# Mutating an antibody against a sigma-70 region 4 protein

The target is an RNA polymerase sigma-70 region 4 domain-containing protein: MTKKKLKQHGALKREIDLIDKKLDQLYDRQKNIPTVLGKVKGSSPEFPYIETRPTVYMDEPGESDQIKKLIRMKTSRKITAMGAVLEIEEFIAAIPDSTARQIFEMTFLEEKKQQEVADQVGYSRSRISQIISEYLKD

Starting Fv, with heavy (HC) and light (LC) chains each numbered sequentially: VH: EVQLVQSGAEVKKPGSSVKVSCKASGGTSGNLIISWVRQAPGQGLEWMGVIDTGIDIINYAQKFQGRVTITADESTSTAYMELSSLRSEDTAVYYCARLSKHSGYIAYWGQGTLVTVSS VL: NFMLTQPHSVSESPGKTVTISCTRSSGSFRSLFVQWYQQRPGSAPTTVIYEYKKRPSGVPDRFSGSIDSSSNSASLTISGLKTEDEADYYCQSSDYEALTSVFGGGTKLTVL

Folding the sequences together gives this model.
């Protein structure tokens, strides 16, 4: 586990939130896709007289297929991002020292500045940095 | 605000079919993502299948493949589950459940429909 | 295809903490969402945990969820037990690639 990876926790959670908003938008676009007549959409003008009774309205295949593909891609990315969030949270939860664990939670999960973390636990910023370095691979 | 209202209880004979409706109303807009779950008396929850009208996906649990048909009518916000070739062990409460677009968890449950299969 | 295994029953005293396990038989929970549902007798289930640790609005914060990747298990933890928590609890997991969902067998929680 690296400091760079731990710092991604906030960005990953924000990405997950953005994915949820995009999924809402993509599902709304599916609802709004224009329905087209199947084989009769390109009906020649000469044939309107025929009174085509079985009017079948179908989604536009190309646009509908692209939206479905985007929904699947966004869902897959969300699963991957959630896995990365879980890995970071499991690492921090496994820290045995209560004070060190709280420092990691405040720094990387709550995104507090080191001075604020130092003030809350009663340590210097230098001591906070030292504690963080003890648990990380360079 | 979001409600799922299911059709009423039914008594069926072995070998027949049942079709349960689930009308969604209120609350959130969007396409229907409906899962069907049953619970036999004194037993646990059993997933039957799902329909997602937004991406035209229908999928069934292997146990029910060939006997279950799940459909939806977006214009009436209604989903349907039909189970054929009924047996006494199909006696259960049948729930519809509206899934979240975000993670596929069940956000809302219908009240349940008791289907009794007896001779 | 996979199975979710839960203990058949658990019991604990009011005010105490209980943990209900949900173990996946094959594959990893990391690629799947895990949900927990509460069902009181005669009622439809309700969601108490989704996305392994999130609570829907209105669910008390004494309900928490977690995943342990080393044991391939999920857990529902209820602290400060109240008599109203007596119910059946089901875990559920979805497989995005197979577009399937599986429920655990359920756990009866008794508050004595």
């Amino acid at each position: 586990m690296t400091k760079k990876k731990l710092k991604q926790h906030g960005a990953l959670k924000r990405e997950i939130d953005l994915i949820d908003k995009k999924l809402d938008q993509l599902y709304d676009r599916q609802k709004n896709i224009p329905t087209v007549l199947g084989k009769v959409k390109g009906s020649s003008p000469e044939f309107p007289y025929i009174e085509t009774r079985p009017t079948v309205y179908m989604d536009e295949p190309g646009e509908s297929d692209q939206i479905k593909k985007l929904i699947r891609m966004k869902t897959s990315r969300k699963i991957t991002a959630m896995g990365a969030v879980l890995e970071i949270e499991e690492f921090i939860a496994a820290i045995p020292d209560s004070t060190a664990r709280q420092i990691f939670e405040m720094t990387f999960l709550e995104e507090k500045k080191q001075q604020e973390v130092a003030d809350q636990v009663g340590y210097s910023r230098s001591r906070i940095s030292q504690i963080i370095s003890e648990y990380l691979k360079d | 605000e979001v409600q799922l209202v299911q059709s009423g209880a039914e008594v069926k004979k072995p070998g027949s079919s049942v079709k349960v409706s689930c009308k969604a109303s209120g609350g959130t807009s969007g396409n229907l993502i409906i899962s069907w779950v049953r619970q036999a008396p004194g037993q646990g929850l059993e997933w039957m299948g799902v329909i997602d009208t937004g991406i035209d996906i229908i999928n069934y649990a292997q146990k029910f493949q060939g006997r279950v048909t799940i459909t939806a009518d977006e214009s009436t916000s209604t989903a349907y589950m039909e189970l054929s070739s009924l047996r006494s062990e199909d006696t259960a409460v049948y729930y519809c459940a509206r899934l979240s677009k975000h993670s596929g968890y069940i956000a809302y449950w219908g009240q349940g429909t008791l289907v009794t299969v007896s001779s | 295809n996979f199975m979710l295994t839960q203990p058949h029953s658990v019991s604990e005293s009011p005010g105490k903490t209980v943990t209900i396990s949900c173990t996946r038989s094959s594959g990893s929970f990391r690629s799947l969402f895990v949900q927990w549902y509460q069902q009181r007798p005669g009622s439809a289930p309700t969601t108490v945990i989704y996305e392994y640790k999130k609570r829907p609005s209105g669910v008390p914060d004494r309900f928490s969820g977690s995943i342990d990747s080393s044991s391939n298990s999920a857990s529902l933890t209820i602290s400060g037990l109240k008599t109203e928590d007596e119910a059946d609890y089901y875990c559920q997991s979805s497989d995005y690639e197979a577009l399937t969902s599986v429920f655990g067998g359920g756990t009866k929680l008794t508050v004595l």

Every structure and binding outcome here is a computed prediction, with no laboratory measurement behind it.

## LC E51W

LC E51, in CDR-L2, forms a salt bridge with target K78 and rests against M82, close to the like-charged D20. Replacing it with tryptophan is predicted to be damaging, so the starting antibody remains the incumbent, the best design so far. No reliable binding pose emerges, perhaps because the bulky, neutral ring cannot pair with the lysine.

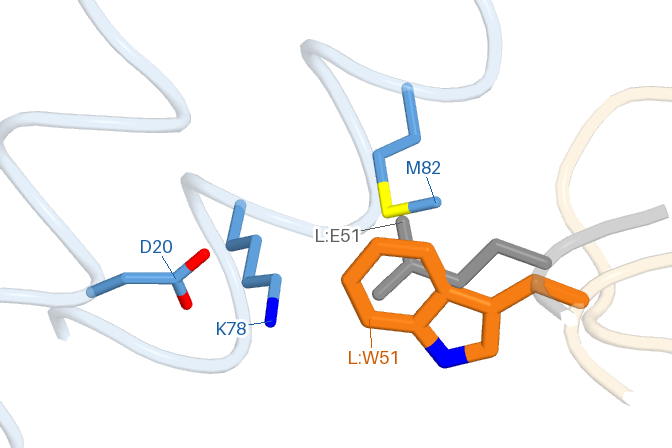
LC E51W near target D20, K78 and M82, with the old side chain gray, the new one orange and target residues blue. The close-ups each come from a single predicted structure, whose polar contacts are dashed; only those that persist from model to model count as bonds in the text.

## HC H102N

In CDR-H3, HC H102 lies against target D20 and D24, hydrogen bonds to D24 and makes a backbone hydrogen bond with K78. Asparagine here is predicted to be damaging. The complex cannot be modelled confidently; the smaller amide may give up the ring's packing and offer nothing in return.

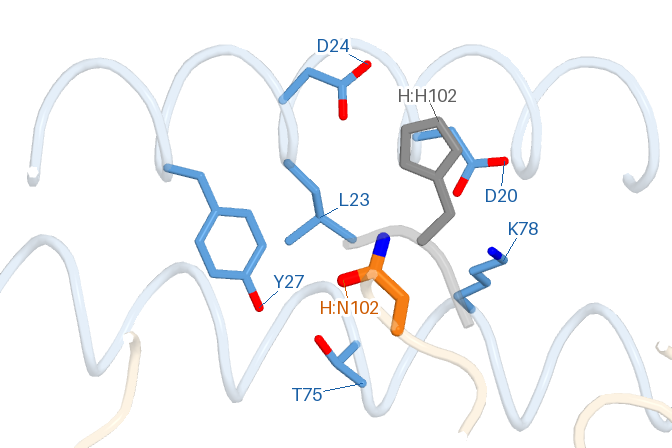
HC H102N among target D20, L23, D24, Y27, T75 and K78.

## LC Y52K

This design puts lysine in place of LC Y52, a CDR-L2 residue that touches target L86 and hydrogen bonds to E89. The mutation is predicted to be severely damaging and leaves the pose uncertain. Lysine could in principle pair with the glutamate, but it probably covers the nonpolar surface less well than a ring.

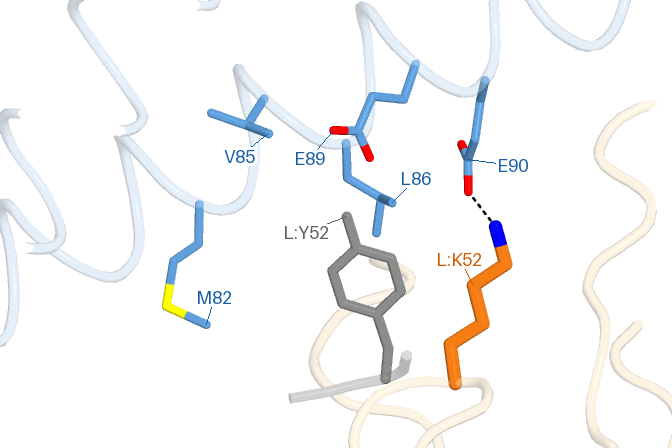
LC Y52K with target M82, V85, L86, E89 and E90.

## HC S103E

HC S103, in CDR-H3, only grazes target K78. Glutamate at this position is predicted to be highly damaging. There is no dependable pose to inspect, but the site may lack room for a longer, charged side chain, even with a lysine nearby.

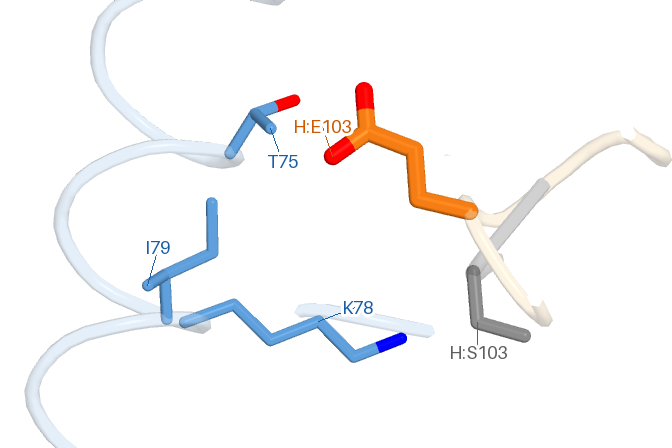
HC S103E beside target T75, K78 and I79.

## HC H102P

Proline now replaces HC H102, the histidine that contacts target D20, D24 and K78. The change is predicted to be advantageous, and this design becomes the incumbent.

The pose shifts, and HC P102 sits against target D24 without either of the histidine's hydrogen bonds. Unlike asparagine, proline restricts the backbone, so it may hold the loop in a shape worth more than those bonds.

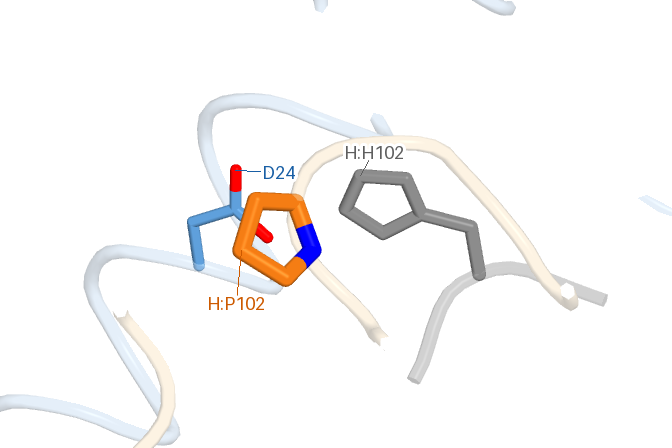
HC H102P at target D24, with the old binder superimposed on the new pose.

## HC N31Y/Y105S

HC N31, in CDR-H1, touches target Y27 and hydrogen bonds to its backbone, while HC Y105, in CDR-H3, brushes target T75 and K78. Changing them to tyrosine and serine is predicted to be tolerated, with no clear gain, and the incumbent stays.

In a shifted pose, HC Y31 meets target Y27 without the hydrogen bond, HC S105 makes no lasting contact, and LC Y96 reaches target I79. The mutations could each be neutral or could offset one another.

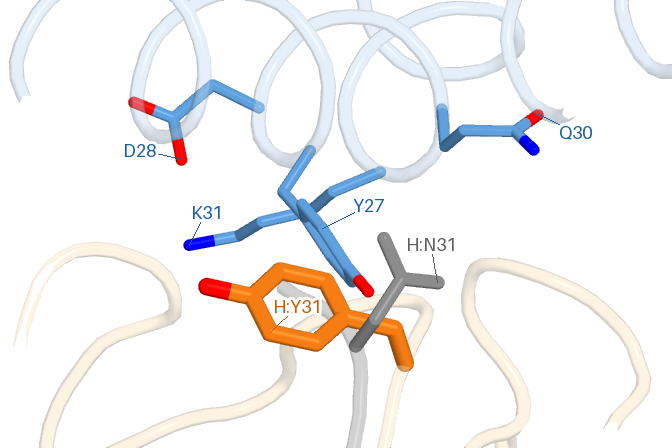
HC N31Y with target Y27, D28, Q30 and K31.

## HC I55H

The incumbent's HC I55, in CDR-H2, leans on target I71. Histidine is predicted to be severely damaging. It contacts target Y27 instead as the antibody moves, and other interactions disappear: the HC N31 hydrogen bond, HC D56 packing against target K68, and LC Y52 against target L86. An aliphatic side chain here seems to help seat the whole Fv.

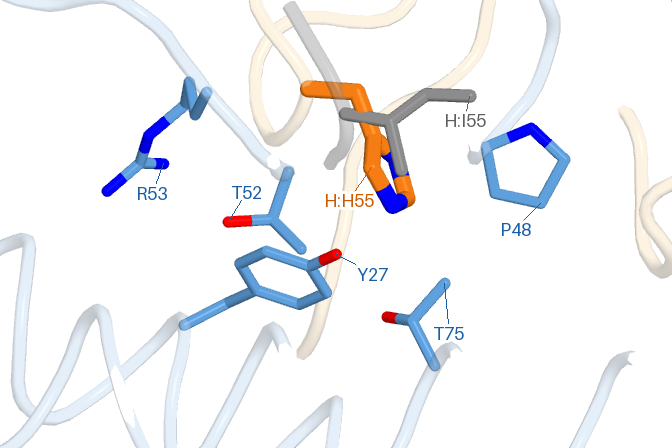
HC I55H with target Y27, P48, T52, R53 and T75, the old binder overlaid on the new pose.

## LC E51L

Leucine takes the place of LC E51, which still pairs with target K78 and touches M82. This is predicted to be damaging. The pose shifts, and leucine keeps the methionine contact but cannot form the salt bridge. Together with the tryptophan result, this suggests that the negative charge matters.

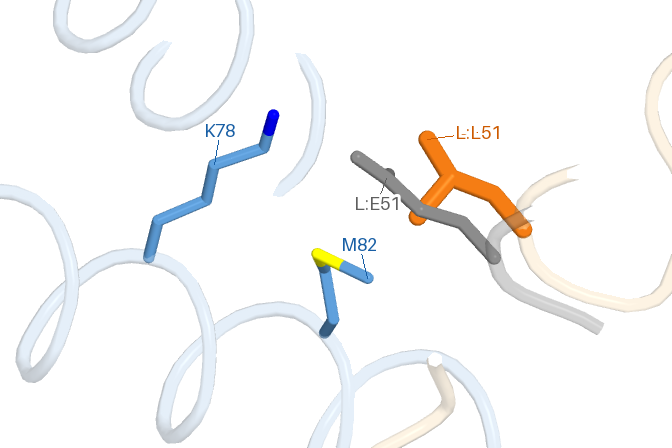
LC E51L next to target K78 and M82.

## HC K101M

In the incumbent, HC K101 of CDR-H3 makes only glancing contact with target D24. Methionine is predicted to be tolerated, leaving the design about level, and is not carried forward. It lies against target L23 and Y27 in an altered pose, so added nonpolar contact does not guarantee a better prediction.

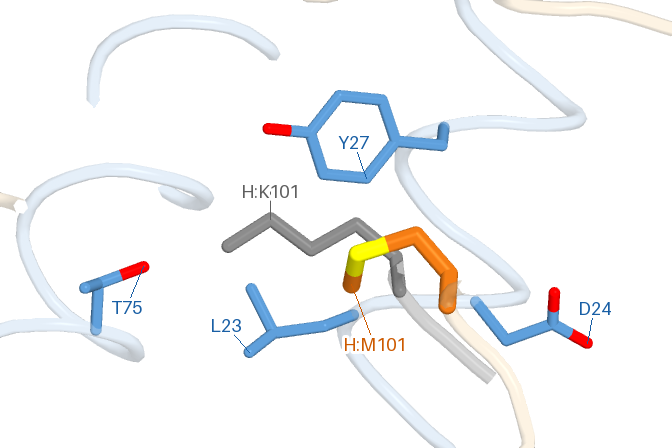
HC K101M among target L23, D24, Y27 and T75.

## HC N31F/LC Y96Q

Phenylalanine replaces HC N31, which touches and hydrogen bonds to target Y27, and glutamine replaces LC Y96, which rests on target T75 from CDR-L3. Together they are predicted to be advantageous, and both join HC H102P in the incumbent.

The pose adjusts: HC F31 packs against target Y27, LC Q96 skims target T75 and I79, and HC K101 settles against target D24. Contact between the aromatic rings may help, though this design alone cannot divide the credit.

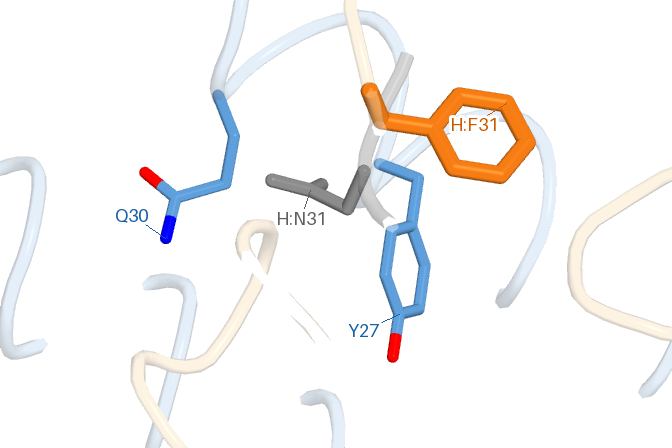
HC N31F beside target Y27 and Q30.

## HC K101P

HC K101 now both touches target D24 and forms a salt bridge with it. Proline is predicted to be damaging here. It contacts target Y27, while HC D52 and HC P102 lose their packing on that ring and HC S103 loses target D20. New contacts from HC P102 to target L23 and LC L32 to target K78 and I79 apparently do not compensate. Since methionine is tolerated in the earlier background, backbone restriction may matter as well as the lost charge.

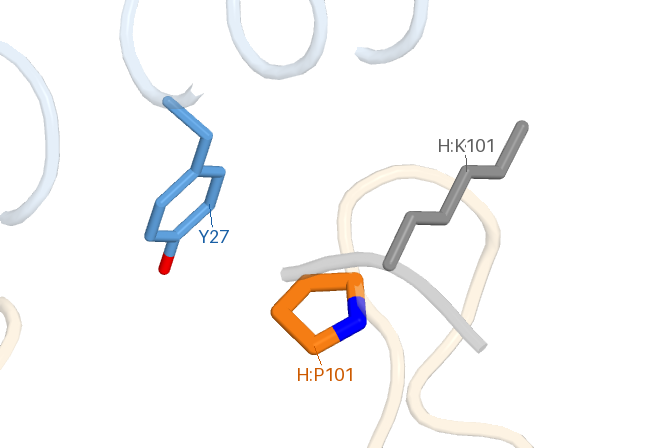
HC K101P at target Y27, with the old binder placed on the new pose.

## HC F31N

This design returns HC F31, which lies against target Y27, to asparagine while keeping LC Q96. The reversal is predicted to be damaging, although asparagine still touches the tyrosine and regains the backbone hydrogen bond. This isolates a contribution from phenylalanine, whose broad nonpolar face probably suits the site better. The earlier tyrosine may fall short because of its hydroxyl or the accompanying HC Y105S.

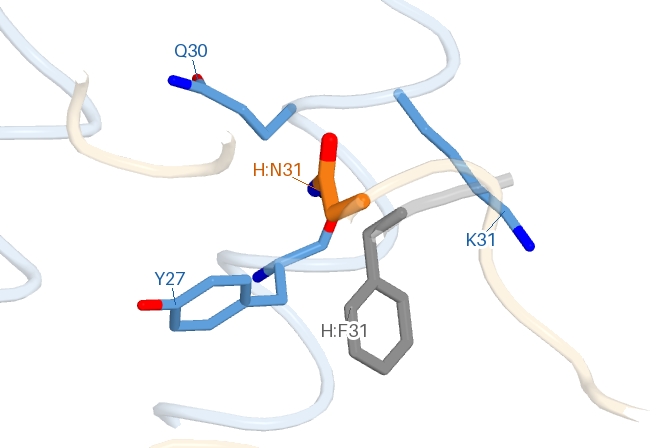
HC F31N with target Y27, Q30 and K31.

## HC S103M/LC F33E

HC S103 now touches target D20 and hydrogen bonds to D24 through both backbone and side chain. LC F33, in CDR-L1, covers target K78 and I79. Substituting methionine and glutamate, respectively, is predicted to be damaging.

HC M103 reaches target T75 and I79 in a shifted pose, while LC E33 has no stable partner. Some contacts form elsewhere, but the HC G54 hydrogen bond to target Q30 goes, as does packing by HC I55 on target K68 and HC P102 on target D24. Losing the serine's bonds, the aromatic cover or both could be responsible.

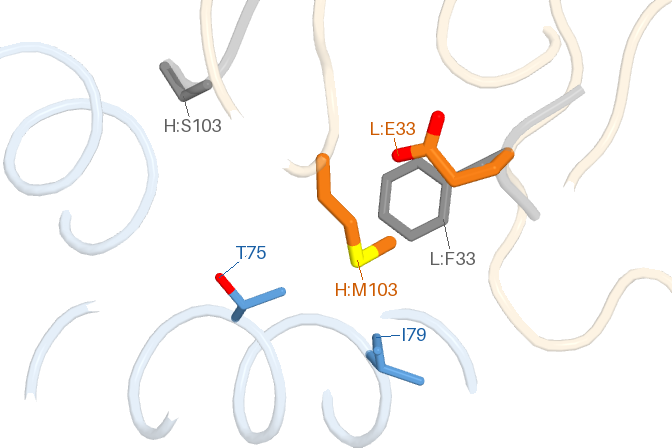
HC S103M/LC F33E with target T75 and I79, the old binder superimposed on the new pose.

## HC D52V

From CDR-H2, HC D52 touches target Y27 and hydrogen bonds to it. The valine design is predicted to be severely damaging and yields no trustworthy pose. A likely cause is that valine's side chain cannot accept the hydrogen bond.

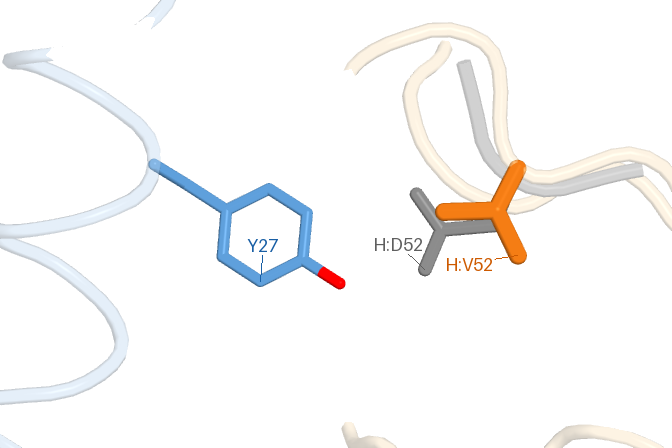
HC D52V at target Y27, with the variant overlaid on the earlier design's pose.

## LC L99F

LC L99, in CDR-L3, has no persistent contact with the target. Phenylalanine is predicted to be advantageous and enters the incumbent. It makes no persistent contact either, so the interface does not explain the gain; an effect on packing within the antibody is one possibility.

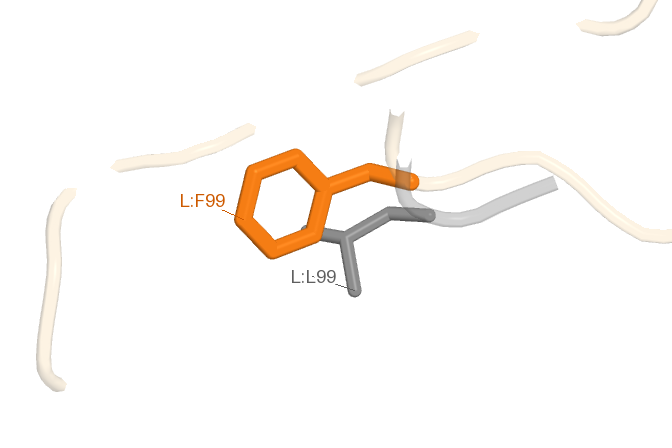
LC L99F, with no target residue near enough to be drawn.

## HC D52L/T53E

Leucine replaces HC D52, the hydrogen-bond partner of target Y27, and glutamate replaces its neighbour HC T53, which has no regular target contact. The pair is predicted to be highly damaging. Neither new residue holds a contact in the shifted pose, HC G54 loses target Q30, and HC I55 loses target K68 and I71. The valine result points to the missing aspartate, though the glutamate may contribute.

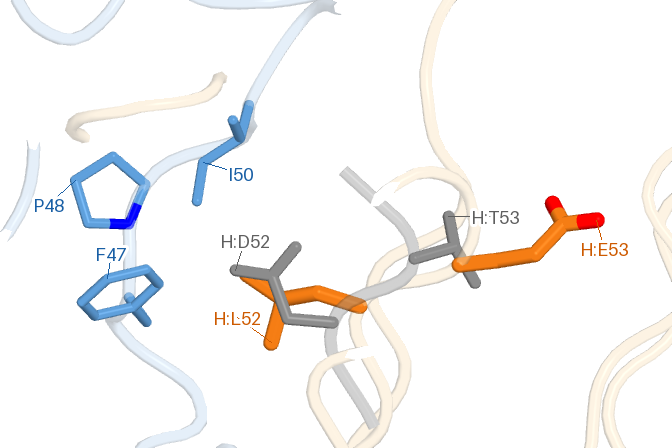
HC D52L/T53E with target F47, P48 and I50, the old binder overlaid on the new pose.

## The final incumbent

The best design carries HC N31F/H102P and LC Y96Q/L99F. Its interface is confidently modelled, and the combination is predicted to be strongly advantageous over the start.

Final sequence: VH: EVQLVQSGAEVKKPGSSVKVSCKASGGTSGFLIISWVRQAPGQGLEWMGVIDTGIDIINYAQKFQGRVTITADESTSTAYMELSSLRSEDTAVYYCARLSKPSGYIAYWGQGTLVTVSS VL: NFMLTQPHSVSESPGKTVTISCTRSSGSFRSLFVQWYQQRPGSAPTTVIYEYKKRPSGVPDRFSGSIDSSSNSASLTISGLKTEDEADYYCQSSDQEAFTSVFGGGTKLTVL

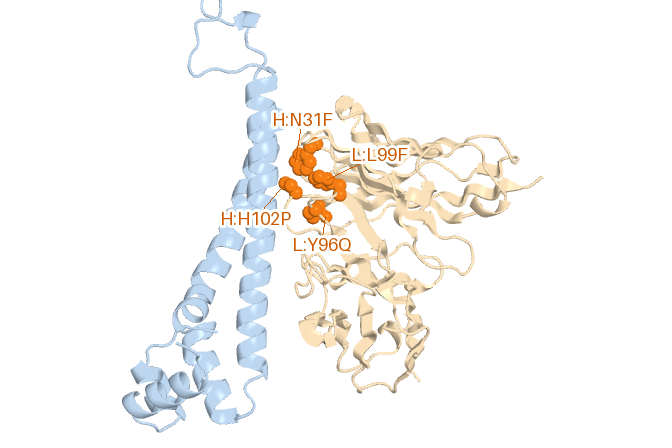
The final complex, with the target pale blue, the binder pale orange and side chains that differ from the start as orange spheres.

## What this target wants from a binder

The predictions favor surrounding target Y27 with nonpolar side chains at HC F31, I33 and I55, plus a hydrogen-bond acceptor at HC D52. Nearby, HC I55 also covers target K68 and I71, HC D56 pairs with target K68, and the HC G54 backbone bonds to target Q30. Around target D24, they favor proline at HC 102 followed by a small, polar serine at HC 103.

On the light chain, the favored pattern combines nonpolar cover with charge pairing. LC L32, F33 and Y52 lie over the patch formed by target I79, M82 and L86. Acidic LC E51 pairs with target K78, basic LC K53 pairs with target E89, and LC S69 hydrogen bonds to target E90. Phenylalanine is preferred at LC 99 for reasons the contacts leave open.

The predictions argue most strongly against a nonpolar residue at HC 52, histidine at HC 55, glutamate at HC 103 and lysine at LC 52. They also disfavor removing the charge at LC 51, asparagine at HC 102 and proline at HC 101.